# Editing a nanobody against a Mycoplasmatota cupin

The binder, a nanobody, covers a surface of a Mycoplasmatota cupin where charged loops run beside strands bearing tyrosine and arginine side chains.

Target sequence: MKFYEIYDYQGIGYQKLFHHQNWRVAILNYIDELDMDKLAYVEAHSLTDEVFVLLEGECHLFFVEVKDGIPGEVACLPMKKNVIYKIPMGIYHTHTLSKDAHLLIIEEENTSYENSPRVYMTEELRQKLIKSLEDSKQ

Starting nanobody: DVQLVESGGGLVQPGGSLRLSCAASESSFSKRVLAWYRQGPGEQRELVAVIDPGGGTDYADSVKGRFTISRDNAKNMVYLLMSNLRPEDTAVYYCNRITRSPWGQGTQVTVSS

Predicted starting complex, target first:
Amino acid sequence: MKFYEIYDYQGIGYQKLFHHQNWRVAILNYIDELDMDKLAYVEAHSLTDEVFVLLEGECHLFFVEVKDGIPGEVACLPMKKNVIYKIPMGIYHTHTLSKDAHLLIIEEENTSYENSPRVYMTEELRQKLIKSLEDSKQ
Amino acid sequence: DVQLVESGGGLVQPGGSLRLSCAASESSFSKRVLAWYRQGPGEQRELVAVIDPGGGTDYADSVKGRFTISRDNAKNMVYLLMSNLRPEDTAVYYCNRITRSPWGQGTQVTVSS
Repeated sequence: MKFYEIYDYQGIGYQKLFHHQNWRVAILNYIDELDMDKLAYVEAHSLTDEVFVLLEGECHLFFVEVKDGIPGEVACLPMKKNVIYKIPMGIYHTHTLSKDAHLLIIEEENTSYENSPRVYMTEELRQKLIKSLEDSKQ
Repeated sequence: DVQLVESGGGLVQPGGSLRLSCAASESSFSKRVLAWYRQGPGEQRELVAVIDPGGGTDYADSVKGRFTISRDNAKNMVYLLMSNLRPEDTAVYYCNRITRSPWGQGTQVTVSS
């Protein structure tokens, strides 16, 4: 009989740890592709809400309104450590991480690129995100 | 630094096929989102295909159904299989991380009768 399982992940980027039935648990650590000047897209998940918990470091969540594939208004939310943030399905988002960031992510096991539409970054959108980050510091 | 070297370009007739290759030298390759881009004469560079670490793919509308991106994480390779080629597919093709500058030399694909 196995009483428990222990999971940890200290590598870069996203790593699924396990799932049970419909929900999966993952860790997201720093990866340079999530630096502000390197963000490549925002994405939404058509079939799942997504739970984020910041365990260590810093993370800024960015939200983008998208209408007919065209990005509009943006917002930035600095995460607080150990607070649960739920991103509803269909909401386009991305994030930037500090080098020591360590995030817990929970979402539907069936989440994939096929049910996660993307809007790829333009310099116009990047500047809106930068502006929203600056505004969030006030 | 990630170094990505494109190869496999050439001259091909319309309707033909060609497979491009991209060799990477970075050990974190399996965690990267990788992409193929192309730049035709006098055009801006455009994103053609994307592949996630887990193998998920996305394509520009102009190539959907004709091109297939794939990866081999054990060999640090990304491929672009191009089928039913058209003259408008003529371009220099570049492999890069989806976020990346600088660009490599690229590989020329010419579709001509």

Numbering is sequential along each chain rather than following an antibody scheme. All structures and outcomes here are computed, and none has been tested experimentally.

Initially, the binder's CDR1 places K31 near target I12 and pairs R32 with target D32 and E33. Framework L47 and CDR2 residues V50 and D58 meet target Y120, while binder D52 forms a salt bridge with target R118. CDR3 reaches target D32, E33, K38, A40 and Y120. Edits are always to the binder, and each variant is compared with the template, the best design up to that point.

## 1. G56I/R100G

In the G56I/R100G variant, the predicted interaction with the target is strengthened. In CDR2, G56 only grazes target Y113, whereas isoleucine supplies a side chain that rests against target S112. CDR3 position 100 has no lasting contact before or after. Binder V33 gains a backbone hydrogen bond to target E33, and binder I98 leaves target Y120. The added packing may help, although neither edit is isolated. This variant becomes the template.

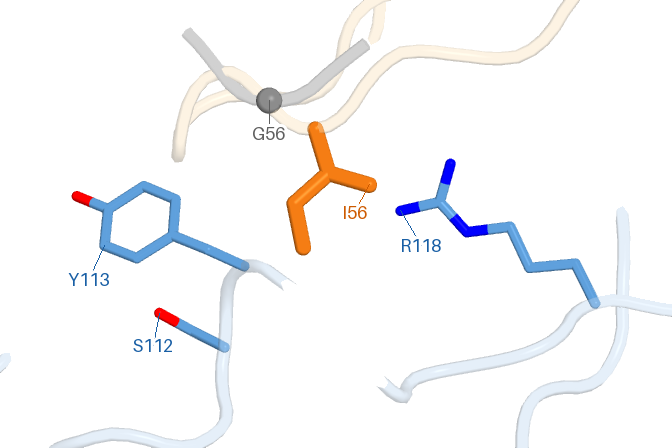
G56I beside target S112, Y113 and R118, with the old side chain gray, the new one orange and target residues blue. Here and below, any dashes link polar atoms that lie close in one sampled model; the discussion ignores those that don't recur across predictions.

## 2. S28N/I98V/T99A

The model says S28N/I98V/T99A greatly strengthens the interface. The binder shifts, and CDR3 residue 99 moves from target E33 and K38 to M121 and T122, adding a backbone hydrogen bond to target R126. Binder V98 keeps target A40 and also reaches M121. In CDR1, position 28 trades a slight touch of target I12 for one of D32, V33 settles against target A40, and K31 loses target I12, Y14 and Q15. Smaller CDR3 side chains plausibly allow this new seating. All three edits are carried forward.

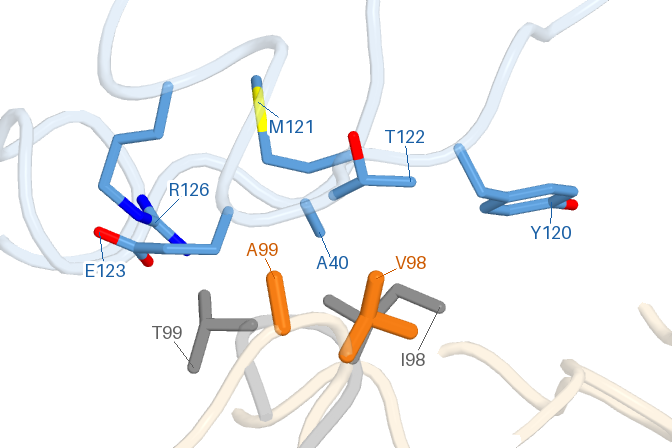
T99A and I98V near target A40, M121, T122 and R126, with the old binder laid onto the new pose.

## 3. N28A/V33F

N28A/V33F is a predicted loss for binding. Binder A28 gives up the faint contact with target D32. F33 extends beyond target A40 to Y41 and Y120, but binder R97 loses its hydrogen bond to the backbone of target D37. The ring may disturb the fit despite touching more surface.

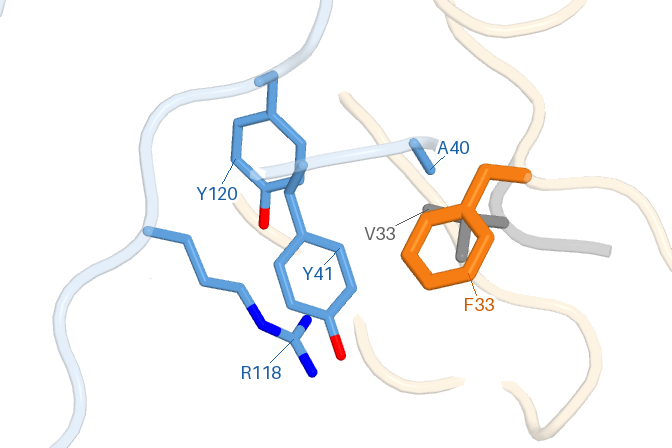
V33F among target A40, Y41, R118 and Y120.

## 4. L34M/I56G/G100H

In terms of predicted binding, L34M/I56G/G100H is a large step backward from the template. Binder positions 34 and 100 stay clear of the target, while glycine at 56 removes most of the packing against target Y113. Binder R32 also loses target K38, and R97 loses target D37. The result is consistent with a useful side chain at 56, though the other edits could act indirectly.

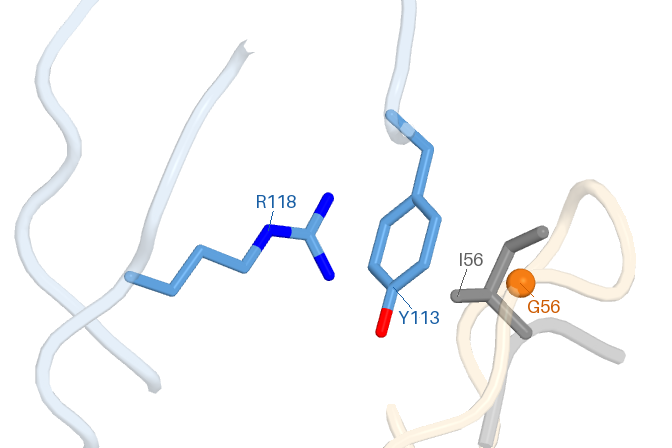
I56G beside target Y113 and R118.

## 5. D52G/I56H/V98R

The computed affinity of D52G/I56H/V98R comes out far behind the template's. The variant cannot be placed reliably, so only the old contacts can guide an explanation. The edits remove the acid paired with target R118, put a more polar ring by target Y113, and bring a long cation to nonpolar target A40 and M121. Any of these could be costly.

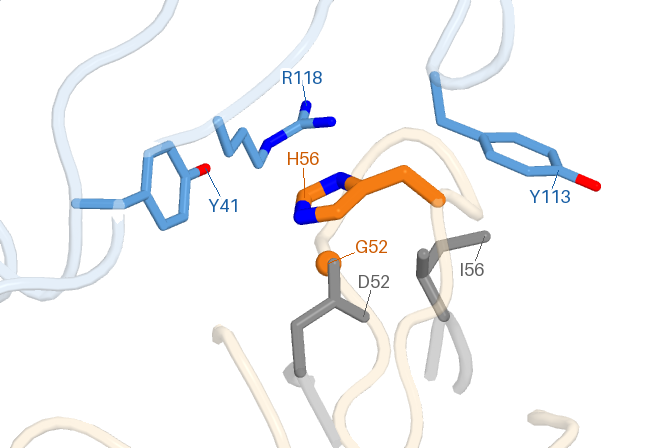
I56H and D52G near target Y41, Y113 and R118.

## 6. V33I/D52E

If V33I/D52E is applied, binding is expected to fall sharply. No dependable binding mode emerges, although each edit adds only one carbon. Glutamate keeps the charge but may be too long for the salt bridge to target R118, and isoleucine may crowd target A40.

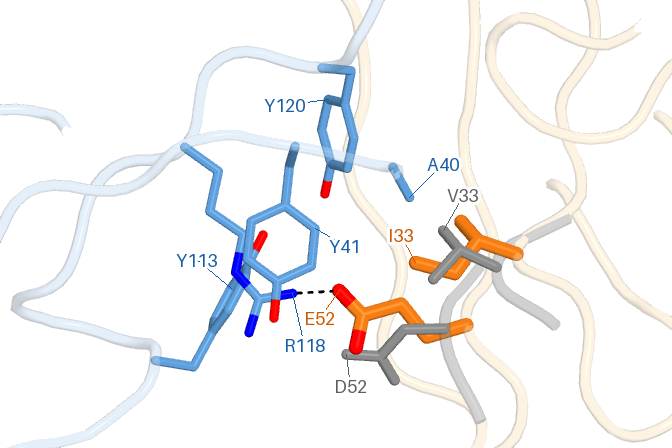
V33I and D52E near target A40, Y41, R118 and Y120.

## 7. R32I/V33L/V50T

In the R32I/V33L/V50T variant, the modelled interaction is greatly weakened. Its placement is uncertain. Isoleucine cannot replace the salt bridges from binder R32 to target D32 and E33, leucine adds bulk at target A40, and threonine brings a hydroxyl to the contact with target Y120. Their separate costs are unresolved.

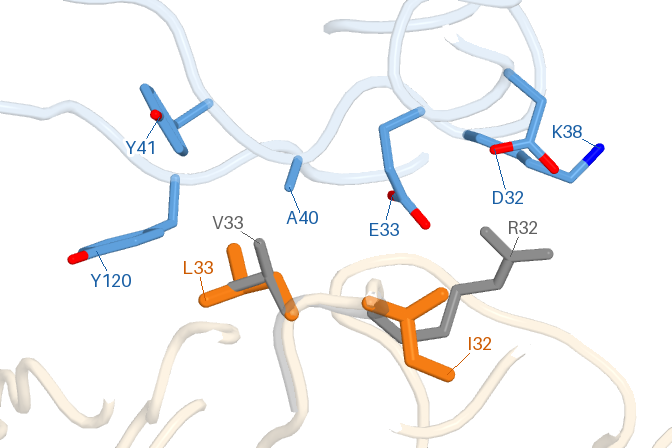
R32I and V33L near target D32, E33, K38 and A40, with the variant laid onto the template's pose.

## 8. N28S/K31R/R97P

The model says N28S/K31R/R97P leaves the strength of the interface about the same. Where binder K31 only brushes target E33, R31 forms salt bridges with D32 and E33, while binder R32 loses its bridge to D32. S28 and P97 make no lasting contact, so the hydrogen bond to target D37 disappears, along with a possible repulsion between binder R97 and target R126. Gains and losses may cancel, and the template is retained.

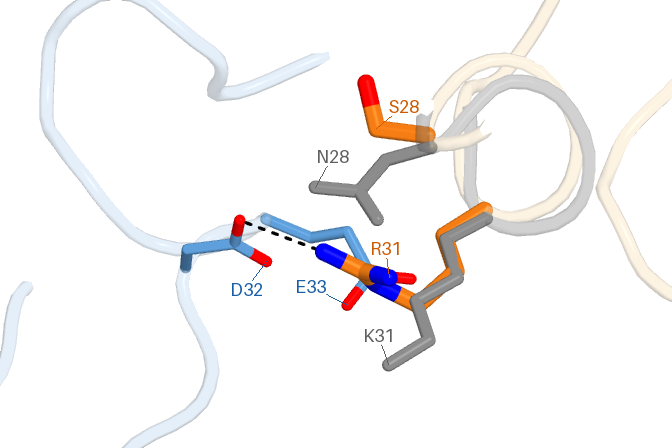
K31R and N28S beside target D32 and E33.

## 9. K31R/R97W/V98W

K31R/R97W/V98W is a large predicted loss for binding. The model finds no trustworthy arrangement. Because K31R is tolerated in variant 8, the adjacent tryptophans are likelier causes: they may overfill the space where CDR3 meets target D37, A40 and M121.

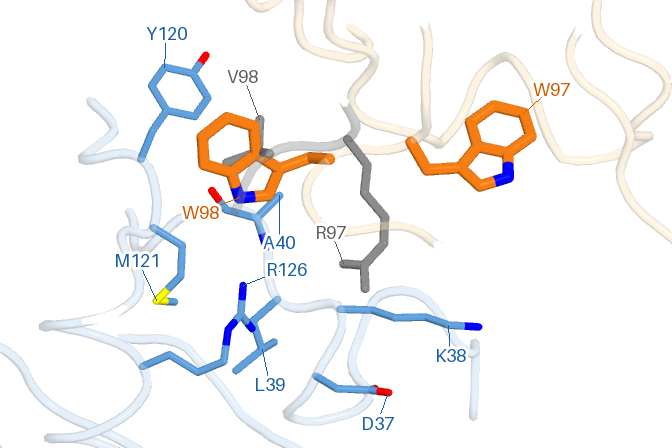
V98W and R97W near target D37, A40, M121 and R126.

## 10. N28R/V98I/A99F

For predicted binding, N28R/V98I/A99F is a long step back from the template. The complex is too uncertain to assign contacts. The edits lengthen the residue near target D32 and enlarge both CDR3 residues that meet target M121. Phenylalanine at 99 may prevent the close approach that lets the binder backbone bond to target R126.

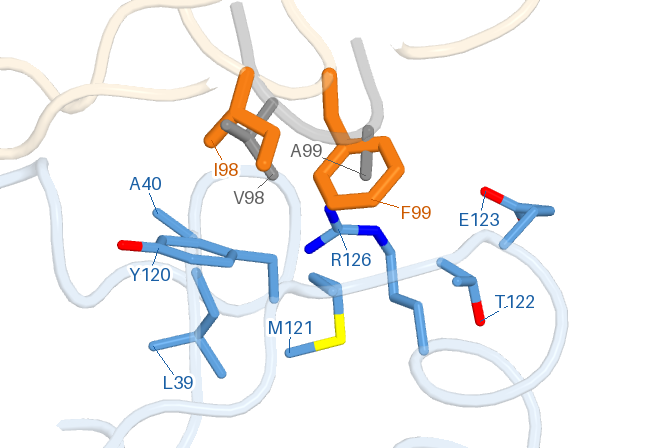
A99F and V98I near target A40, M121, T122 and R126.

## 11. R32H/D52T/I56F

The expected affinity of R32H/D52T/I56F falls far short of the template's. No reliable complex is predicted. Histidine is shorter than arginine and mostly neutral, and threonine is uncharged, so the pairings with target D32, E33 and R118 are probably forfeited. The effect of phenylalanine beside target Y113 cannot be separated from these losses.

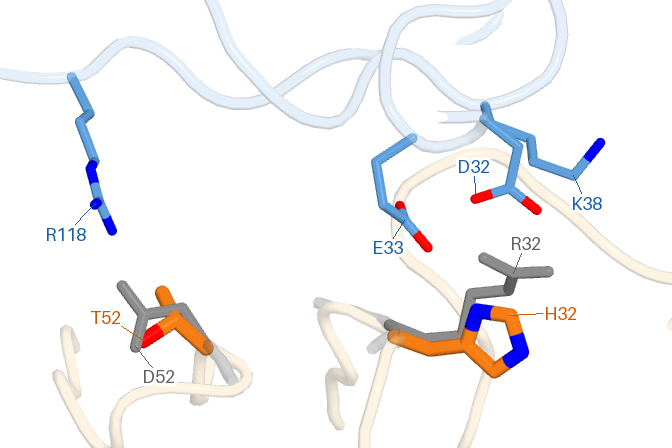
R32H and D52T near target D32, E33 and R118, with the variant laid onto the template's pose.

## 12. I56Y

With I56Y applied, binding is predicted to stay roughly flat. Tyrosine keeps the contact with target Y113 and also lies against R118, but the backbone of binder T57 loses a hydrogen bond to Y113. The position evidently has room for a ring without a clear benefit, and the template keeps isoleucine.

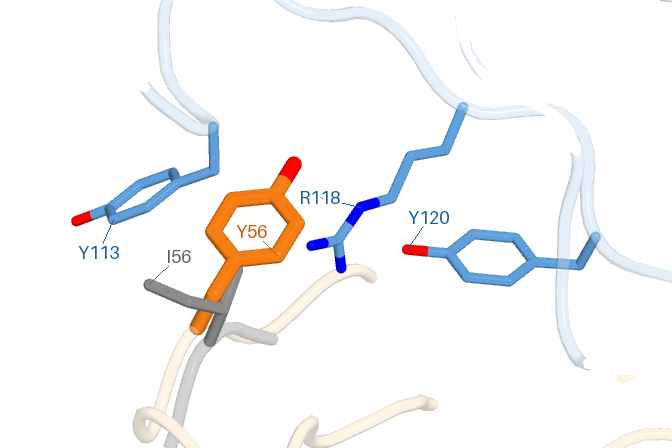
I56Y beside target Y113, R118 and Y120.

## 13. V33F/G54E/V98I

In the V33F/G54E/V98I variant, the computed interaction is weakened. Binder F33 spreads from target A40 to Y41, R118 and Y120, and I98 adds target Y120. CDR2 position 54 stays out of contact. Meanwhile, binder A99 loses target T122, and T57 loses its bond to target Y113. As in variant 3, extra bulk may unsettle contacts elsewhere.

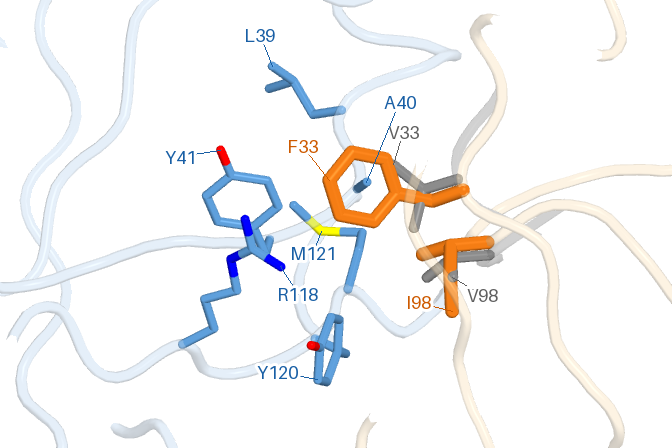
V98I and V33F among target A40, Y41, R118, Y120 and M121.

## 14. K31R/V50D

The model says K31R/V50D severely weakens the interface. The binder's position is left in doubt. Given the earlier tolerance of K31R, V50D is the likelier cause. It replaces a nonpolar contact with target Y120 by a carboxylate, which is costly to bury.

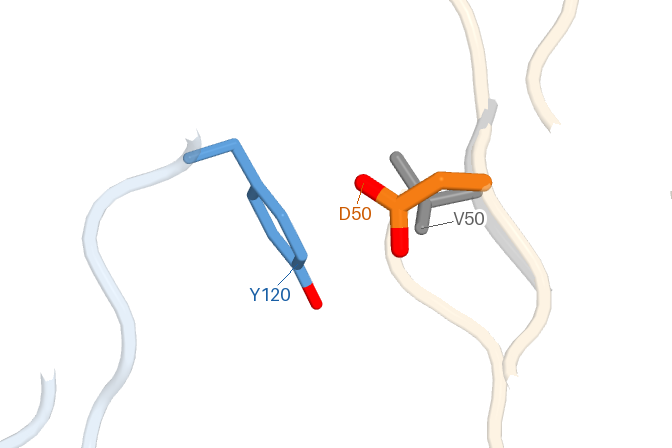
V50D beside target Y120, with the variant laid onto the template's pose.

## 15. K31R

K31R alone is a predicted gain for binding. Lysine only skims target E33, whereas arginine lies against both target I31 and E33. No salt bridge appears for it here, so its longer reach and broad, flat tip probably help through packing. The result also points to the accompanying edits as the source of the losses in variants 9 and 14. This variant becomes the template.

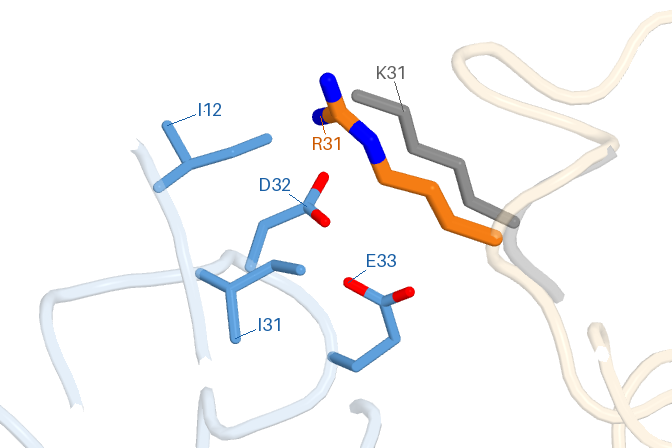
K31R near target I12, I31, D32 and E33.

## 16. V50F/D52W

In modelled binding, V50F/D52W is a major setback relative to the template. No credible docking results. Large rings replace both the compact valine against target Y120 and the aspartate paired with target R118, suggesting crowding, a lost charge pair, or both.

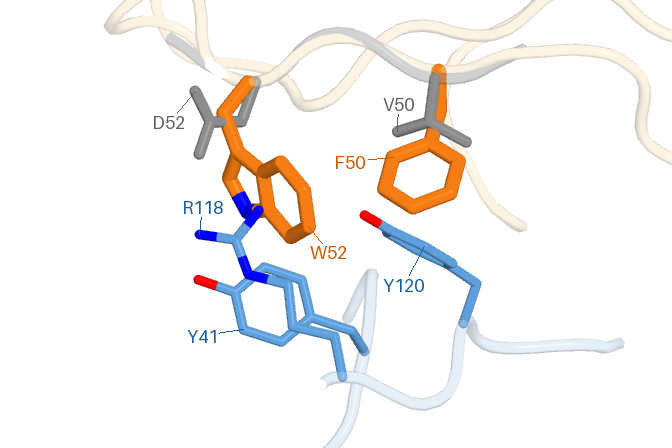
V50F and D52W near target Y41, R118 and Y120, with the variant laid onto the template's pose.

## 17. R31N/D58L/R97M

The predicted affinity of R31N/D58L/R97M comes out far behind the template's. Its binding mode is unresolved. Asparagine probably cannot match arginine's reach to target I31 and E33. Leucine and methionine cannot make the side-chain hydrogen bonds that binder D58 and R97 form with target Y120 and D37, respectively.

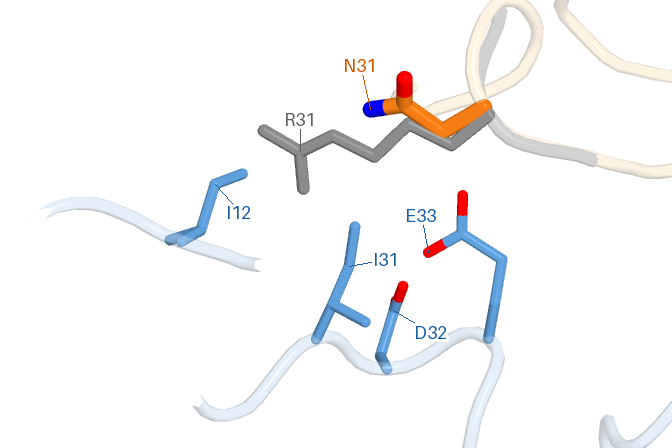
R31N near target I31, D32 and E33, with the variant laid onto the template's pose.

## 18. R32N/R97W/V98I

If R32N/R97W/V98I is applied, binding is expected to drop steeply. Binder N32 and W97 hold no lasting contacts, so the salt bridges to target D32 and E33, the bond to D37 and the packing against K38 are lost. Binder I98 gains target Y120, and D58 gains a hydrogen bond to target Y113, but these apparently do not compensate.

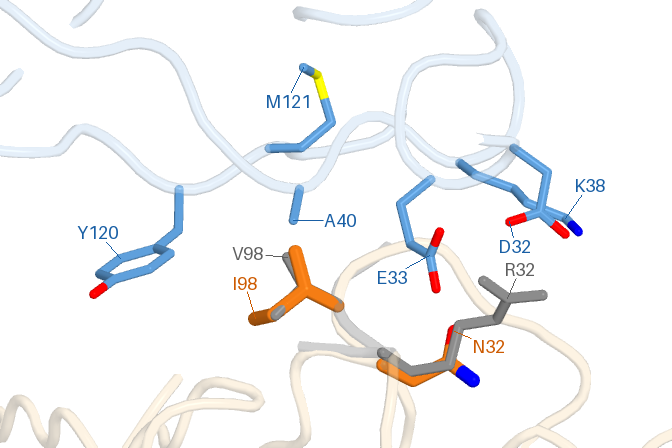
V98I and R32N near target D32, E33, K38, A40, Y120 and M121.

## What the predictions favor

The best design is variant 15, carrying S28N/K31R/G56I/I98V/T99A/R100G. Its interface is confidently modelled, with N28 hydrogen-bonded to target D32, and its predicted binding is far better than that of the starting nanobody.

Final nanobody: DVQLVESGGGLVQPGGSLRLSCAASESNFSRRVLAWYRQGPGEQRELVAVIDPGGITDYADSVKGRFTISRDNAKNMVYLLMSNLRPEDTAVYYCNRVAGSPWGQGTQVTVSS

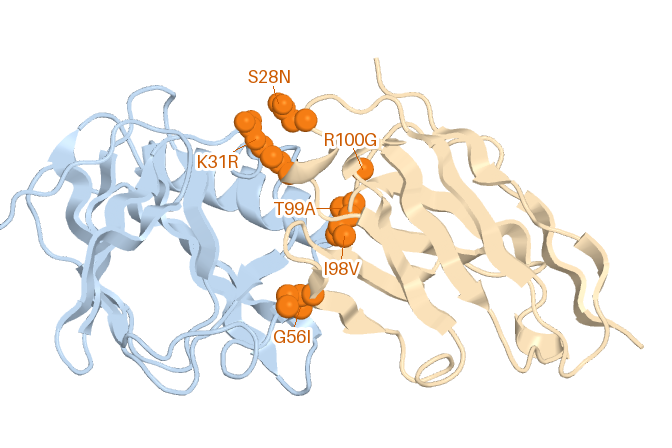
The final complex, with the target pale blue, the binder pale orange and side chains that differ from the start as orange spheres.

The predictions favor arginines at binder 31 and 32, the first packing against target I31 and E33 and the second pairing with target D32 and E33. Target R118 appears to want aspartate at binder 52, since every variant replacing it fares far worse, even with glutamate. Target Y120 is served by nonpolar L47 and V50 and by a hydrogen bond from D58. Beside target Y113, isoleucine and tyrosine do about equally well at binder 56. Binder R97 bonds to the backbone of target D37, but variant 8 suggests its loss can be offset.

Around target A40, M121 and T122, the predictions favor small nonpolar residues: valine at binder 33 and 98, and alanine at 99. Most of these preferences are inferred from combined edits. They argue against enlarging those three residues, placing a charge at binder 50, or removing the charges at binder 32 and 52.